Interviewer: The target is a LysR family transcriptional regulator from Alteromonadales, possibly just one domain of it: MKLPNLKHLYYLTVLHKEQHFLRAAEKCNVSQSTLSAAVQNLEDSIGQQLLEREHKNFVFTDFGEALVEKSKLLLSQTHEWIEFAESAGDWKSGTLRIGVIPTIAPFLFEGLIKTIHANLPNINLQLREDTTDNLLGSLGDGELDLLILALPMQTPGCRQLILGHDPFHLIAHKNSAIDLKVAPSVDSLPKDSIFLLQKEHCLTDHAVSACGLKHKEQVNSLTANSLHTLVSLVNCEMGYTFLPEMALQKNILNATNVVSLPAEDNAFRDIGLAWRNGTTRIQLFRHIGKMVAPLLPQPIDIF

The starting design is a 71-residue minibinder: GNLDLTEEQQREYLQIVVDTLKDAVDPDGNGRISEEKAALAERNLDRFIRRHGFEKFAPEYRRQLRRFLYR

In silico complex, binder last:
């Protein structure tokens, strides 16, 4: 059986991402002619066109699209092979690339860094904060090894481990007329009074689910891009929002006139890990899970 | 459900929950599970079912977990 050239598979995936030969060549640190020849070599070797070429433009064929996806899987396994070789069989060494979503990262990174530094000194830790979709893409491409994210979430080709819960609390200005000592009734709040993050933040979907906000007139159509913006709106007496408990534990309300109300018993998001199927590093990831769970507001009891 | 999950997606997540709990109570795979850990696993599963509104599928996954816990 004739083996494909892994470099050529890599060039194909970068060309697909960039949709431009020159940009792809620059990202691969090769000439445009080298990249073009590599793609032609793949086509000749396979006996199928991967691109439809028109003078200065190209599009991927349906077969080319499918082969790009298969190439990403092979490259992901190649990264796992390299990581295994570099660790020399020591699962507590090597580089660990963790992605964390923005509604977790600011409240978790300090604890995570300290714990890994103390317990896994031979790990070269790299952290990235990005939205869920970008993190999932980077996990699939092999640029990240492990994600910390909110669940449920669809993660094709990945395995998940649930670590605990993070309750939602309504926050309100201290001058609000509502009872600040009990969990709120959403139906009793004014129309357009509840602000949420933009939908690209999965926190919004989880808050809507957990706090019964679907189709409620109380939800304002105006959205924000950060939890601090939501706090500012409440501090200006514009209305209310829901915050995760981990943000409150990290004092996001300090120096404001905003207070949190008690959480409802079942109003929480799940927090967990995700990684690629077939990883050789499951032992490390489970160990990370045992270290991260105690940093959450409500770890699963049996950890 | 609460996140507009399809029935297939709800079952997939319930399986992830059950697998998480199985792994947590028996990390070595030796089948020796204390009564305390078994009770905690059942309580955790019930909390997930209540949180996400998975009652329609709950009996199937409760049976799967109990069969594992009390072999």
């Amino acid at each position: 059986m004739k083996l494909p050239n892994l470099k050529h598979l890599y060039y194909l995936t970068v060309l697909h991402k960039e949709q431009h030969f020159l940009r792809a060549a620059e990202k691969c640190n090769v000439s445009q002619s080298t990249l073009s020849a590599a793609v032609q070599n793949l086509e000749d070797s396979i006996g199928q066109q991967l691109l439809e070429r028109e003078h200065k433009n190209f599009v991927f064929t349906d077969f080319g699209e499918a082969l790009v996806e298969k190439s990403k899987l092979l490259l992901s396994q190649t990264h796992e092979w390299i990581e295994f070789a570099e660790s020399a069989g020591d699962w507590k060494s090597g580089t660990l690339r963790i992605g964390v979503i923005p509604t977790i990262a600011p409240f978790l990174f300090e604890g995570l860094i300290k714990t890994i530094h103390a317990n896994l000194p031979n790990i070269n830790l790299q952290l990235r904060e990005d939205t869920t979709d970008n993190l999932l893409g980077s996990l699939g491409d092999g640029e990240l090894d492990l994600l910390i994210l909110a669940l449920p979430m669809q993660t094709p080709g990945c395995r998940q481990l649930i670590l605990g819960h993070d309750p939602f609390h309504l926050i309100a200005h201290k001058n609000s007329a509502i009872d600040l000592k009990v969990a709120p009734s959403v139906d009793s709040l004014p129309k357009d009074s509840i602000f949420l993050l933009q939908k690209e933040h999965c926190l919004t979907d989880h808050a809507v689910s957990a706090c019964g906000l679907k189709h409620k007139e109380q939800v304002n159509s105006l959205t924000a891009n950060s939890l601090h913006t939501l706090v500012s709106l409440v501090n200006c007496e514009m209305g209310y929002t829901f915050l995760p408990e981990m943000a409150l534990q990290k004092n996001i309300l300090n120096a404001t006139n905003v207070v949190s109300l008690p959480a409802e018993d079942n109003a929480f998001r799940d927090i967990g890990l995700a990684w690629r199927n077939g990883t050789t590093r499951i032992q490390l990831f489970r160990h990370i899970g045992k270290m991260v769970a105690p940093l959450l507001p409500q770890p699963i009891d049996i950890f | 459900g609460n996140l507009d999950l399809t029935e297939e997606q709800q079952r997939e997540y319930l399986q992830i929950v059950v697998d998480t709990l199985k792994d947590a109570v028996d990390p070595d795979g030796n089948g020796r599970i204390s009564e305390e850990k078994a009770a905690l696993a059942e309580r955790n599963l019930d909390r997930f079912i209540r949180r996400h509104g998975f009652e329609k599928f709950a009996p199937e996954y409760r049976r799967q977990l109990r069969r594992f816990l009390y072999r």

Where does it sit?

Designer: Two binder helices cover a strand surface around the target's Leu151, Ile162 and Asp270, flanked by loops and the target's tail, Ile300 to Phe303. All structures and outcomes here are computed, not measured.

Interviewer: How does p.Leu3Asn/p.Asn44Val fare in the binder?

Designer: It comes out ahead in the prediction and becomes the best design so far. In the opening loop, Leu3 lies against target His206 and Ser209, whereas Asn3 only grazes Ser209. On helix 2, Val44 skims the target's tail as asparagine does. The whole pose shifts, and neither substitution can be credited alone.

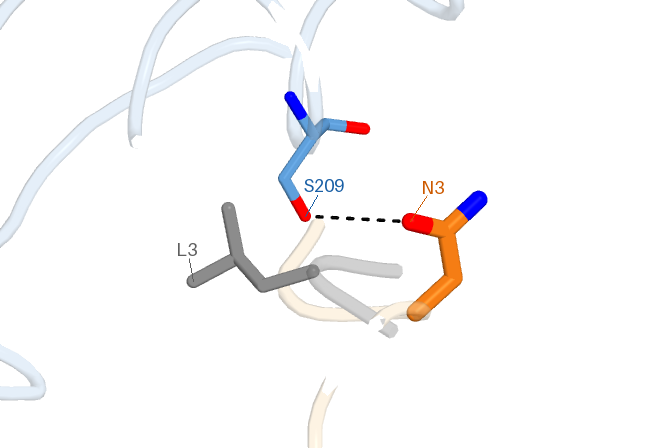
The p.Leu3Asn site, old binder overlaid on the new pose, shows the old side chain in gray, the new in orange and target Ser209 in blue. Throughout, dashed lines are the polar contacts of just the one model drawn; only those that persist from model to model count as bonds in the text.

Interviewer: What about p.Ala24Ile, on helix 1?

Designer: It is predicted to impair binding severely and is dropped. Ala24 rests against target Ile302, but with isoleucine the binder has no reliable placement. A side chain branching so near the backbone may fit poorly here.

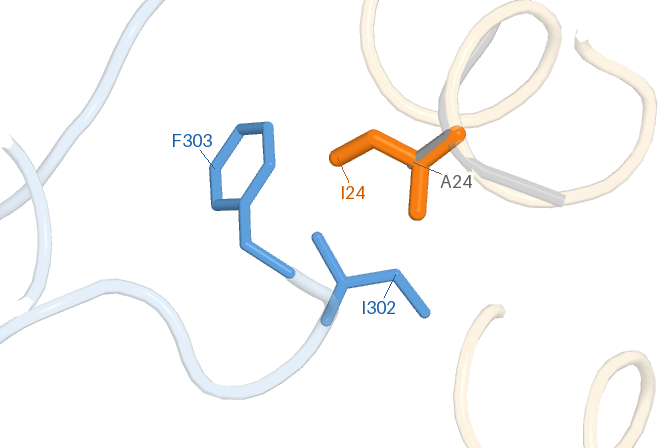
The p.Ala24Ile variant is overlaid on the earlier pose, beside target Ile302 and Phe303.

Interviewer: And p.Asp23Thr/p.Ala24Arg?

Designer: That candidate comes out behind in the prediction. Arg24 reaches target Ile300 and Phe303 and hydrogen-bonds to the Ile162 backbone, but Thr23 gives up aspartate's salt bridges to target Arg159 and Arg286. The lost charge pairing may outweigh the gains.

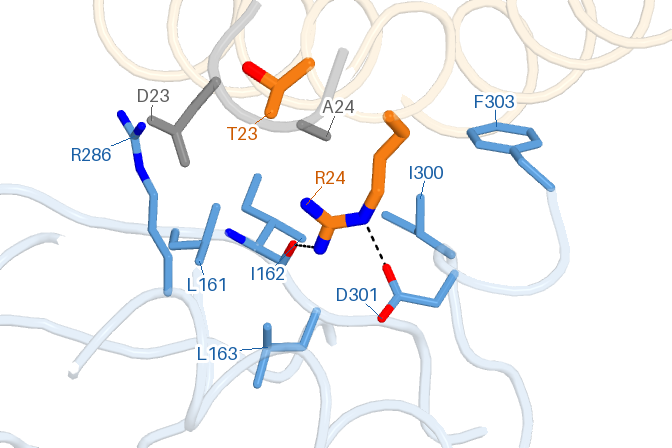
The p.Asp23Thr/p.Ala24Arg pair appears with target Ile162, Arg286, Ile300 and Phe303.

Interviewer: What does p.Asn3Ser/p.Thr20Arg do?

Designer: It is predicted to diminish binding sharply. Thr20, on helix 1, touches target Leu161 and hydrogen-bonds to the Ile162 backbone, while the variant cannot be placed with confidence. Arginine may be too large there, though the loop substitution could contribute.

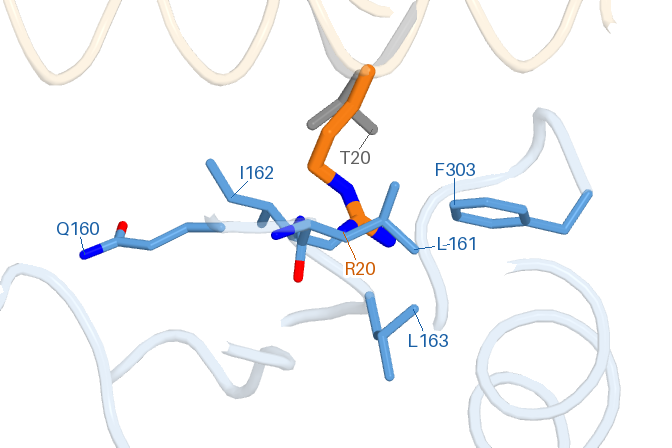
Here p.Thr20Arg is superimposed on the earlier pose, near target Leu161 and Ile162.

Interviewer: And p.Tyr13Val/p.Thr20Ser?

Designer: It falls far behind in the prediction, with no dependable pose. Tyr13, on helix 1, lies against target Leu151, Pro152 and Ile162 and hydrogen-bonds to Asp270. Valine lacks that reach and the hydroxyl, while Ser20 lacks threonine's methyl. Either loss could matter.

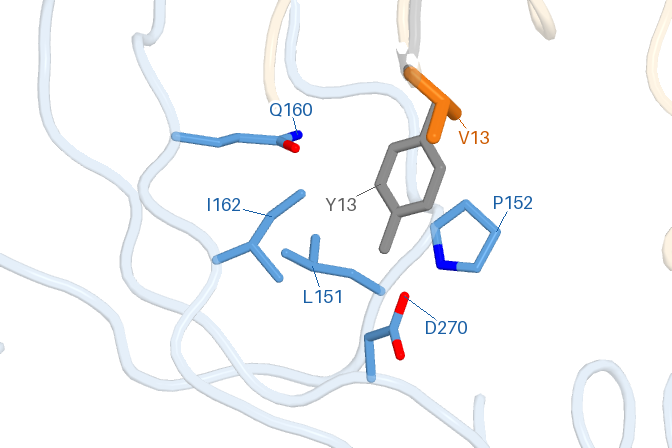
On the earlier pose, p.Tyr13Val is shown with target Leu151, Pro152, Ile162 and Asp270.

Interviewer: How about p.Gly1Ser/p.Val17Met?

Designer: This pair is predicted to boost binding greatly and is carried forward. On helix 1, Met17 keeps valine's contact with target Ile162 and also reaches Ile300, plausibly bridging hydrophobic patches. Ser1 trades glycine's backbone hydrogen bond to target Asn266 for light contacts nearby. Their contributions aren't separated.

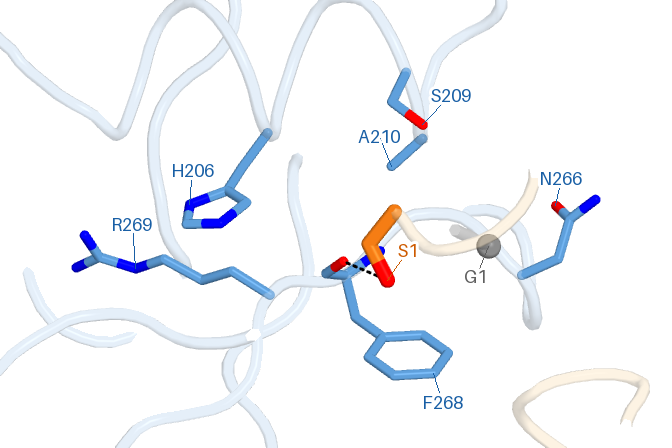
The p.Gly1Ser site is drawn with target Ser209, Ala210, Asn266 and Phe268.

Interviewer: What happens with p.Thr20Gln?

Designer: It is predicted to improve binding and joins the best design so far. Gln20 retains the hydrogen bond to the target's Ile162 backbone and the Leu161 contact, and leans on Ile162 instead of Phe303. Binder Asn3 and Asp4 gain backbone hydrogen bonds to target Ser209, so the longer side chain may let the binder settle differently.

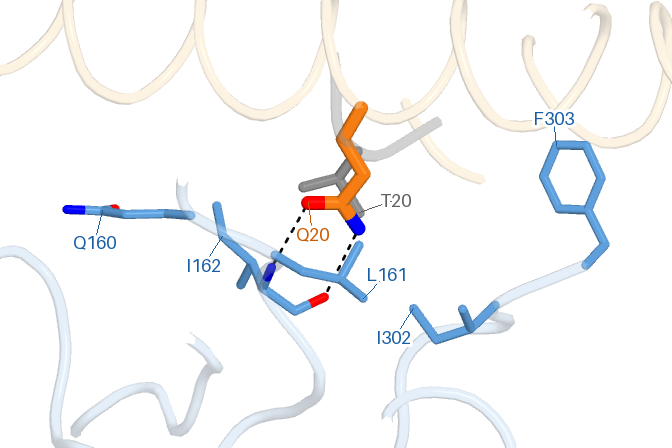
Target Leu161, Ile162 and Phe303 surround p.Thr20Gln.

Interviewer: And p.Tyr13Gln/p.Phe48His?

Designer: The prediction puts it behind. Gln13 keeps only target Pro152, losing the bond to Asp270. On helix 2, Phe48 nestles against target Ile162, His165 and Ile300, which histidine merely brushes. Smaller, more polar side chains probably cover this surface less well.

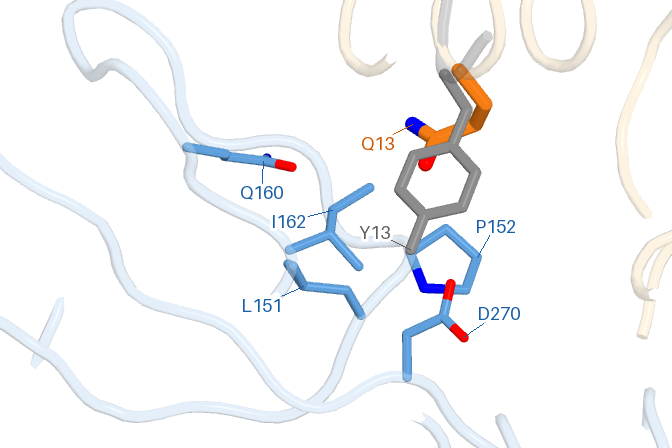
The p.Tyr13Gln site appears with target Leu151, Pro152, Ile162 and Asp270.

Interviewer: What of p.Val25Arg/p.Phe48Leu?

Designer: It is predicted to impair binding. Val25, on helix 1, touches target Phe303, whereas arginine finds no lasting partner. Leu48 holds target Ile300 but loses Ile162 and His165, suggesting that hydrophobicity without the ring's breadth is insufficient, although either substitution could be responsible.

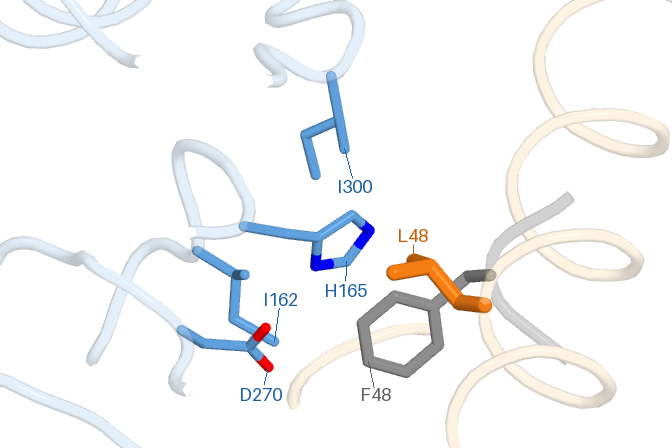
Target Ile162, His165 and Ile300 are drawn around p.Phe48Leu.

Interviewer: How does p.Ile16Ser/p.Gln20Thr compare?

Designer: It comes out behind in the prediction. On helix 1, Ser16 gains a hydrogen bond to target Gln160 but loses isoleucine's contact with Ile162. Thr20 regains target Phe303, yet reverses an earlier favorable substitution, so serine can't simply be blamed.

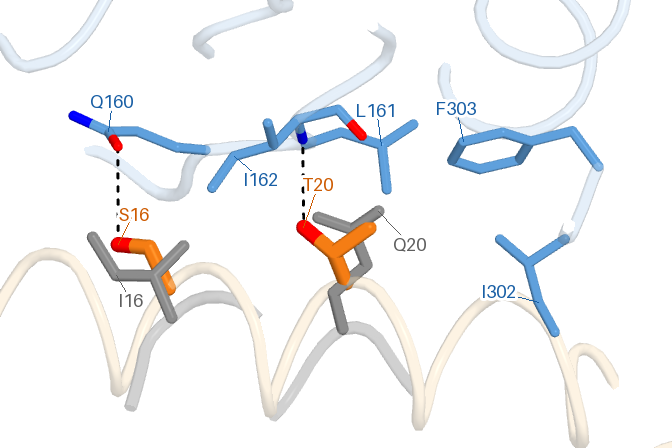
The p.Ile16Ser/p.Gln20Thr pair is shown with target Gln160, Leu161, Ile162 and Phe303.

Interviewer: And p.Ser1Ala/p.Ala24Leu?

Designer: It comes out about level in the prediction and isn't kept. Residue 1 moves its backbone hydrogen bond from target Asn266 to Phe268. Leu24 adds target Ile302 to its Phe303 contact, while Met17 loses Ile300. Since leucine is tolerated here, isoleucine's earlier trouble may reflect shape more than size.

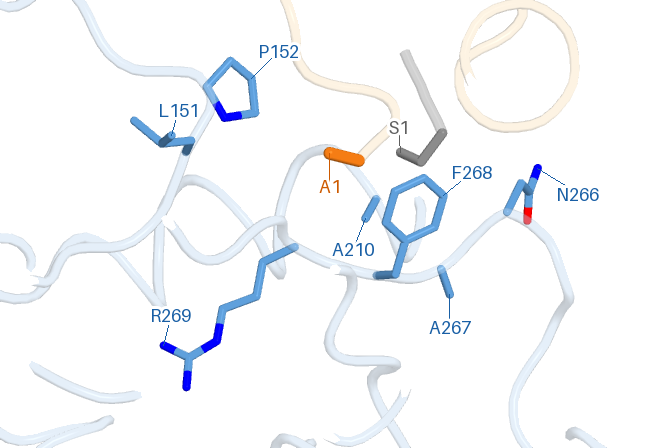
The p.Ser1Ala site sits beside target Ala210, Asn266 and Phe268.

Interviewer: What about p.Ala41Ile/p.Val44Phe, on helix 2?

Designer: That candidate is predicted to diminish binding. Glancing contacts become firmer, Ile41 with target Phe303 and Phe44 with Ile300, but binder Leu21 and Met17 lose those same partners. The added bulk may just displace existing packing.

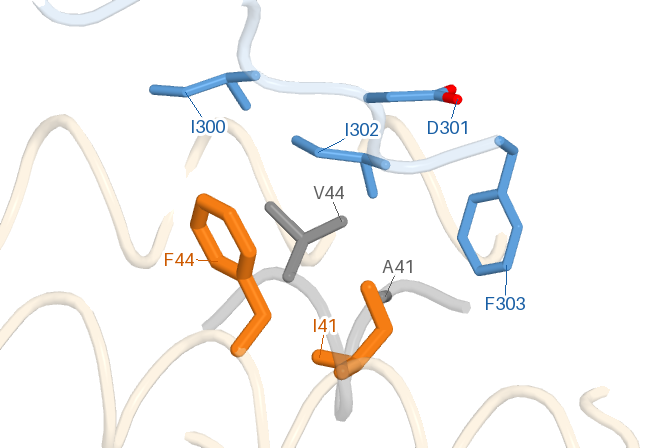
Target Ile300 to Phe303 accompany p.Ala41Ile/p.Val44Phe.

Interviewer: And p.Asp4Gly?

Designer: Predicted binding is essentially unchanged, and Asp4 stays. Glycine no longer rests against target Ser209 but preserves the backbone hydrogen bond to it, so this loop side chain seems dispensable.

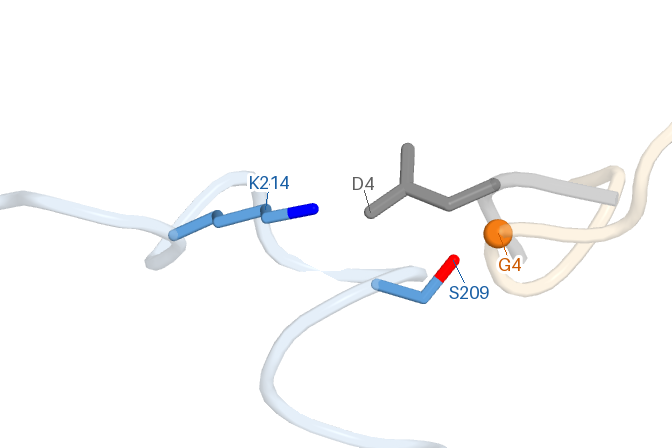
The p.Asp4Gly site is shown with target Ser209 and Lys214.

Interviewer: How does p.Ile16Thr/p.Gln20Thr fare?

Designer: It is predicted to impair binding. Thr16 still meets target Gln160 and Ile162, while Thr20 swaps packing against Ile162 for Phe303, and the binder loop's hydrogen bonds to Ser209 disappear. Losing Gln20 could be explanation enough.

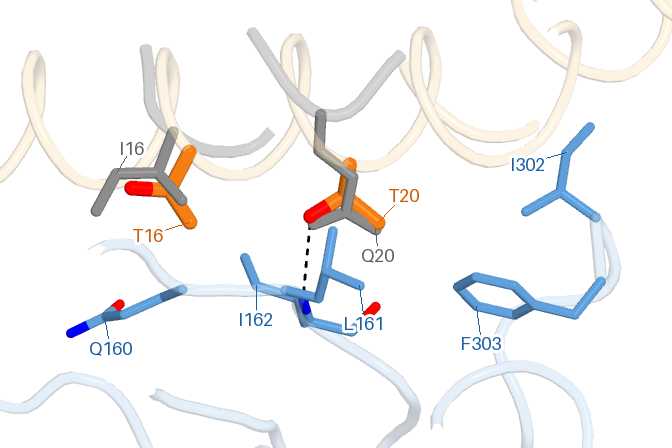
Target Gln160, Ile162 and Phe303 flank p.Ile16Thr/p.Gln20Thr.

Interviewer: Which design is best overall?

Designer: The one carrying p.Gly1Ser/p.Leu3Asn/p.Val17Met/p.Thr20Gln/p.Asn44Val. It comes out far ahead of the start in the prediction, with a confidently modelled interface: SNNDLTEEQQREYLQIMVDQLKDAVDPDGNGRISEEKAALAERVLDRFIRRHGFEKFAPEYRRQLRRFLYR

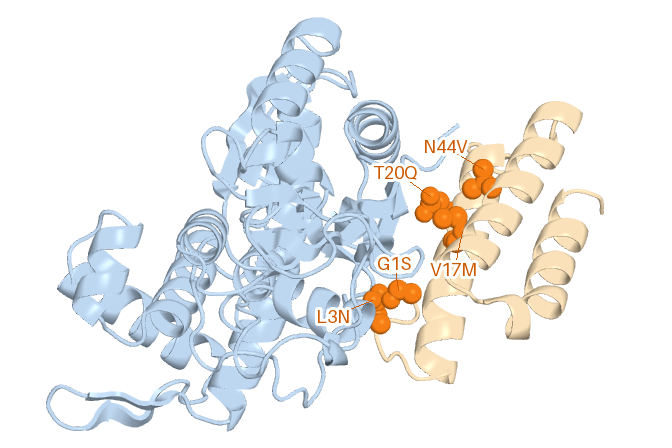
The whole complex shows the target in pale blue, the binder in pale orange and the substituted side chains as orange spheres.

Interviewer: So what does this target want from a binder?

Designer: The predictions favor hydrophobic cover around target Ile162, edged with polar bonds. On the binder, that means aromatic Tyr13 and Phe48, nonpolar Ile16, and a long, flexible Met17 reaching target Ile300, although the evidence for each comes from paired substitutions. Glutamine at 20, bonded to the target's backbone, is the only gain shown in isolation.

At the edges, they favor keeping acidic Asp23 near target Arg159, Tyr13 and His52 bonded to target Asp270, and modest nonpolar side chains at 21, 24 and 25 against target Phe303. The opening loop seems more forgiving, bonding mainly through backbone.

They disfavor isoleucine at 24 and, with less certain attribution, arginine at 20, smaller replacements for the aromatics, and extra bulk at 41 and 44, where new contacts come at the expense of existing ones.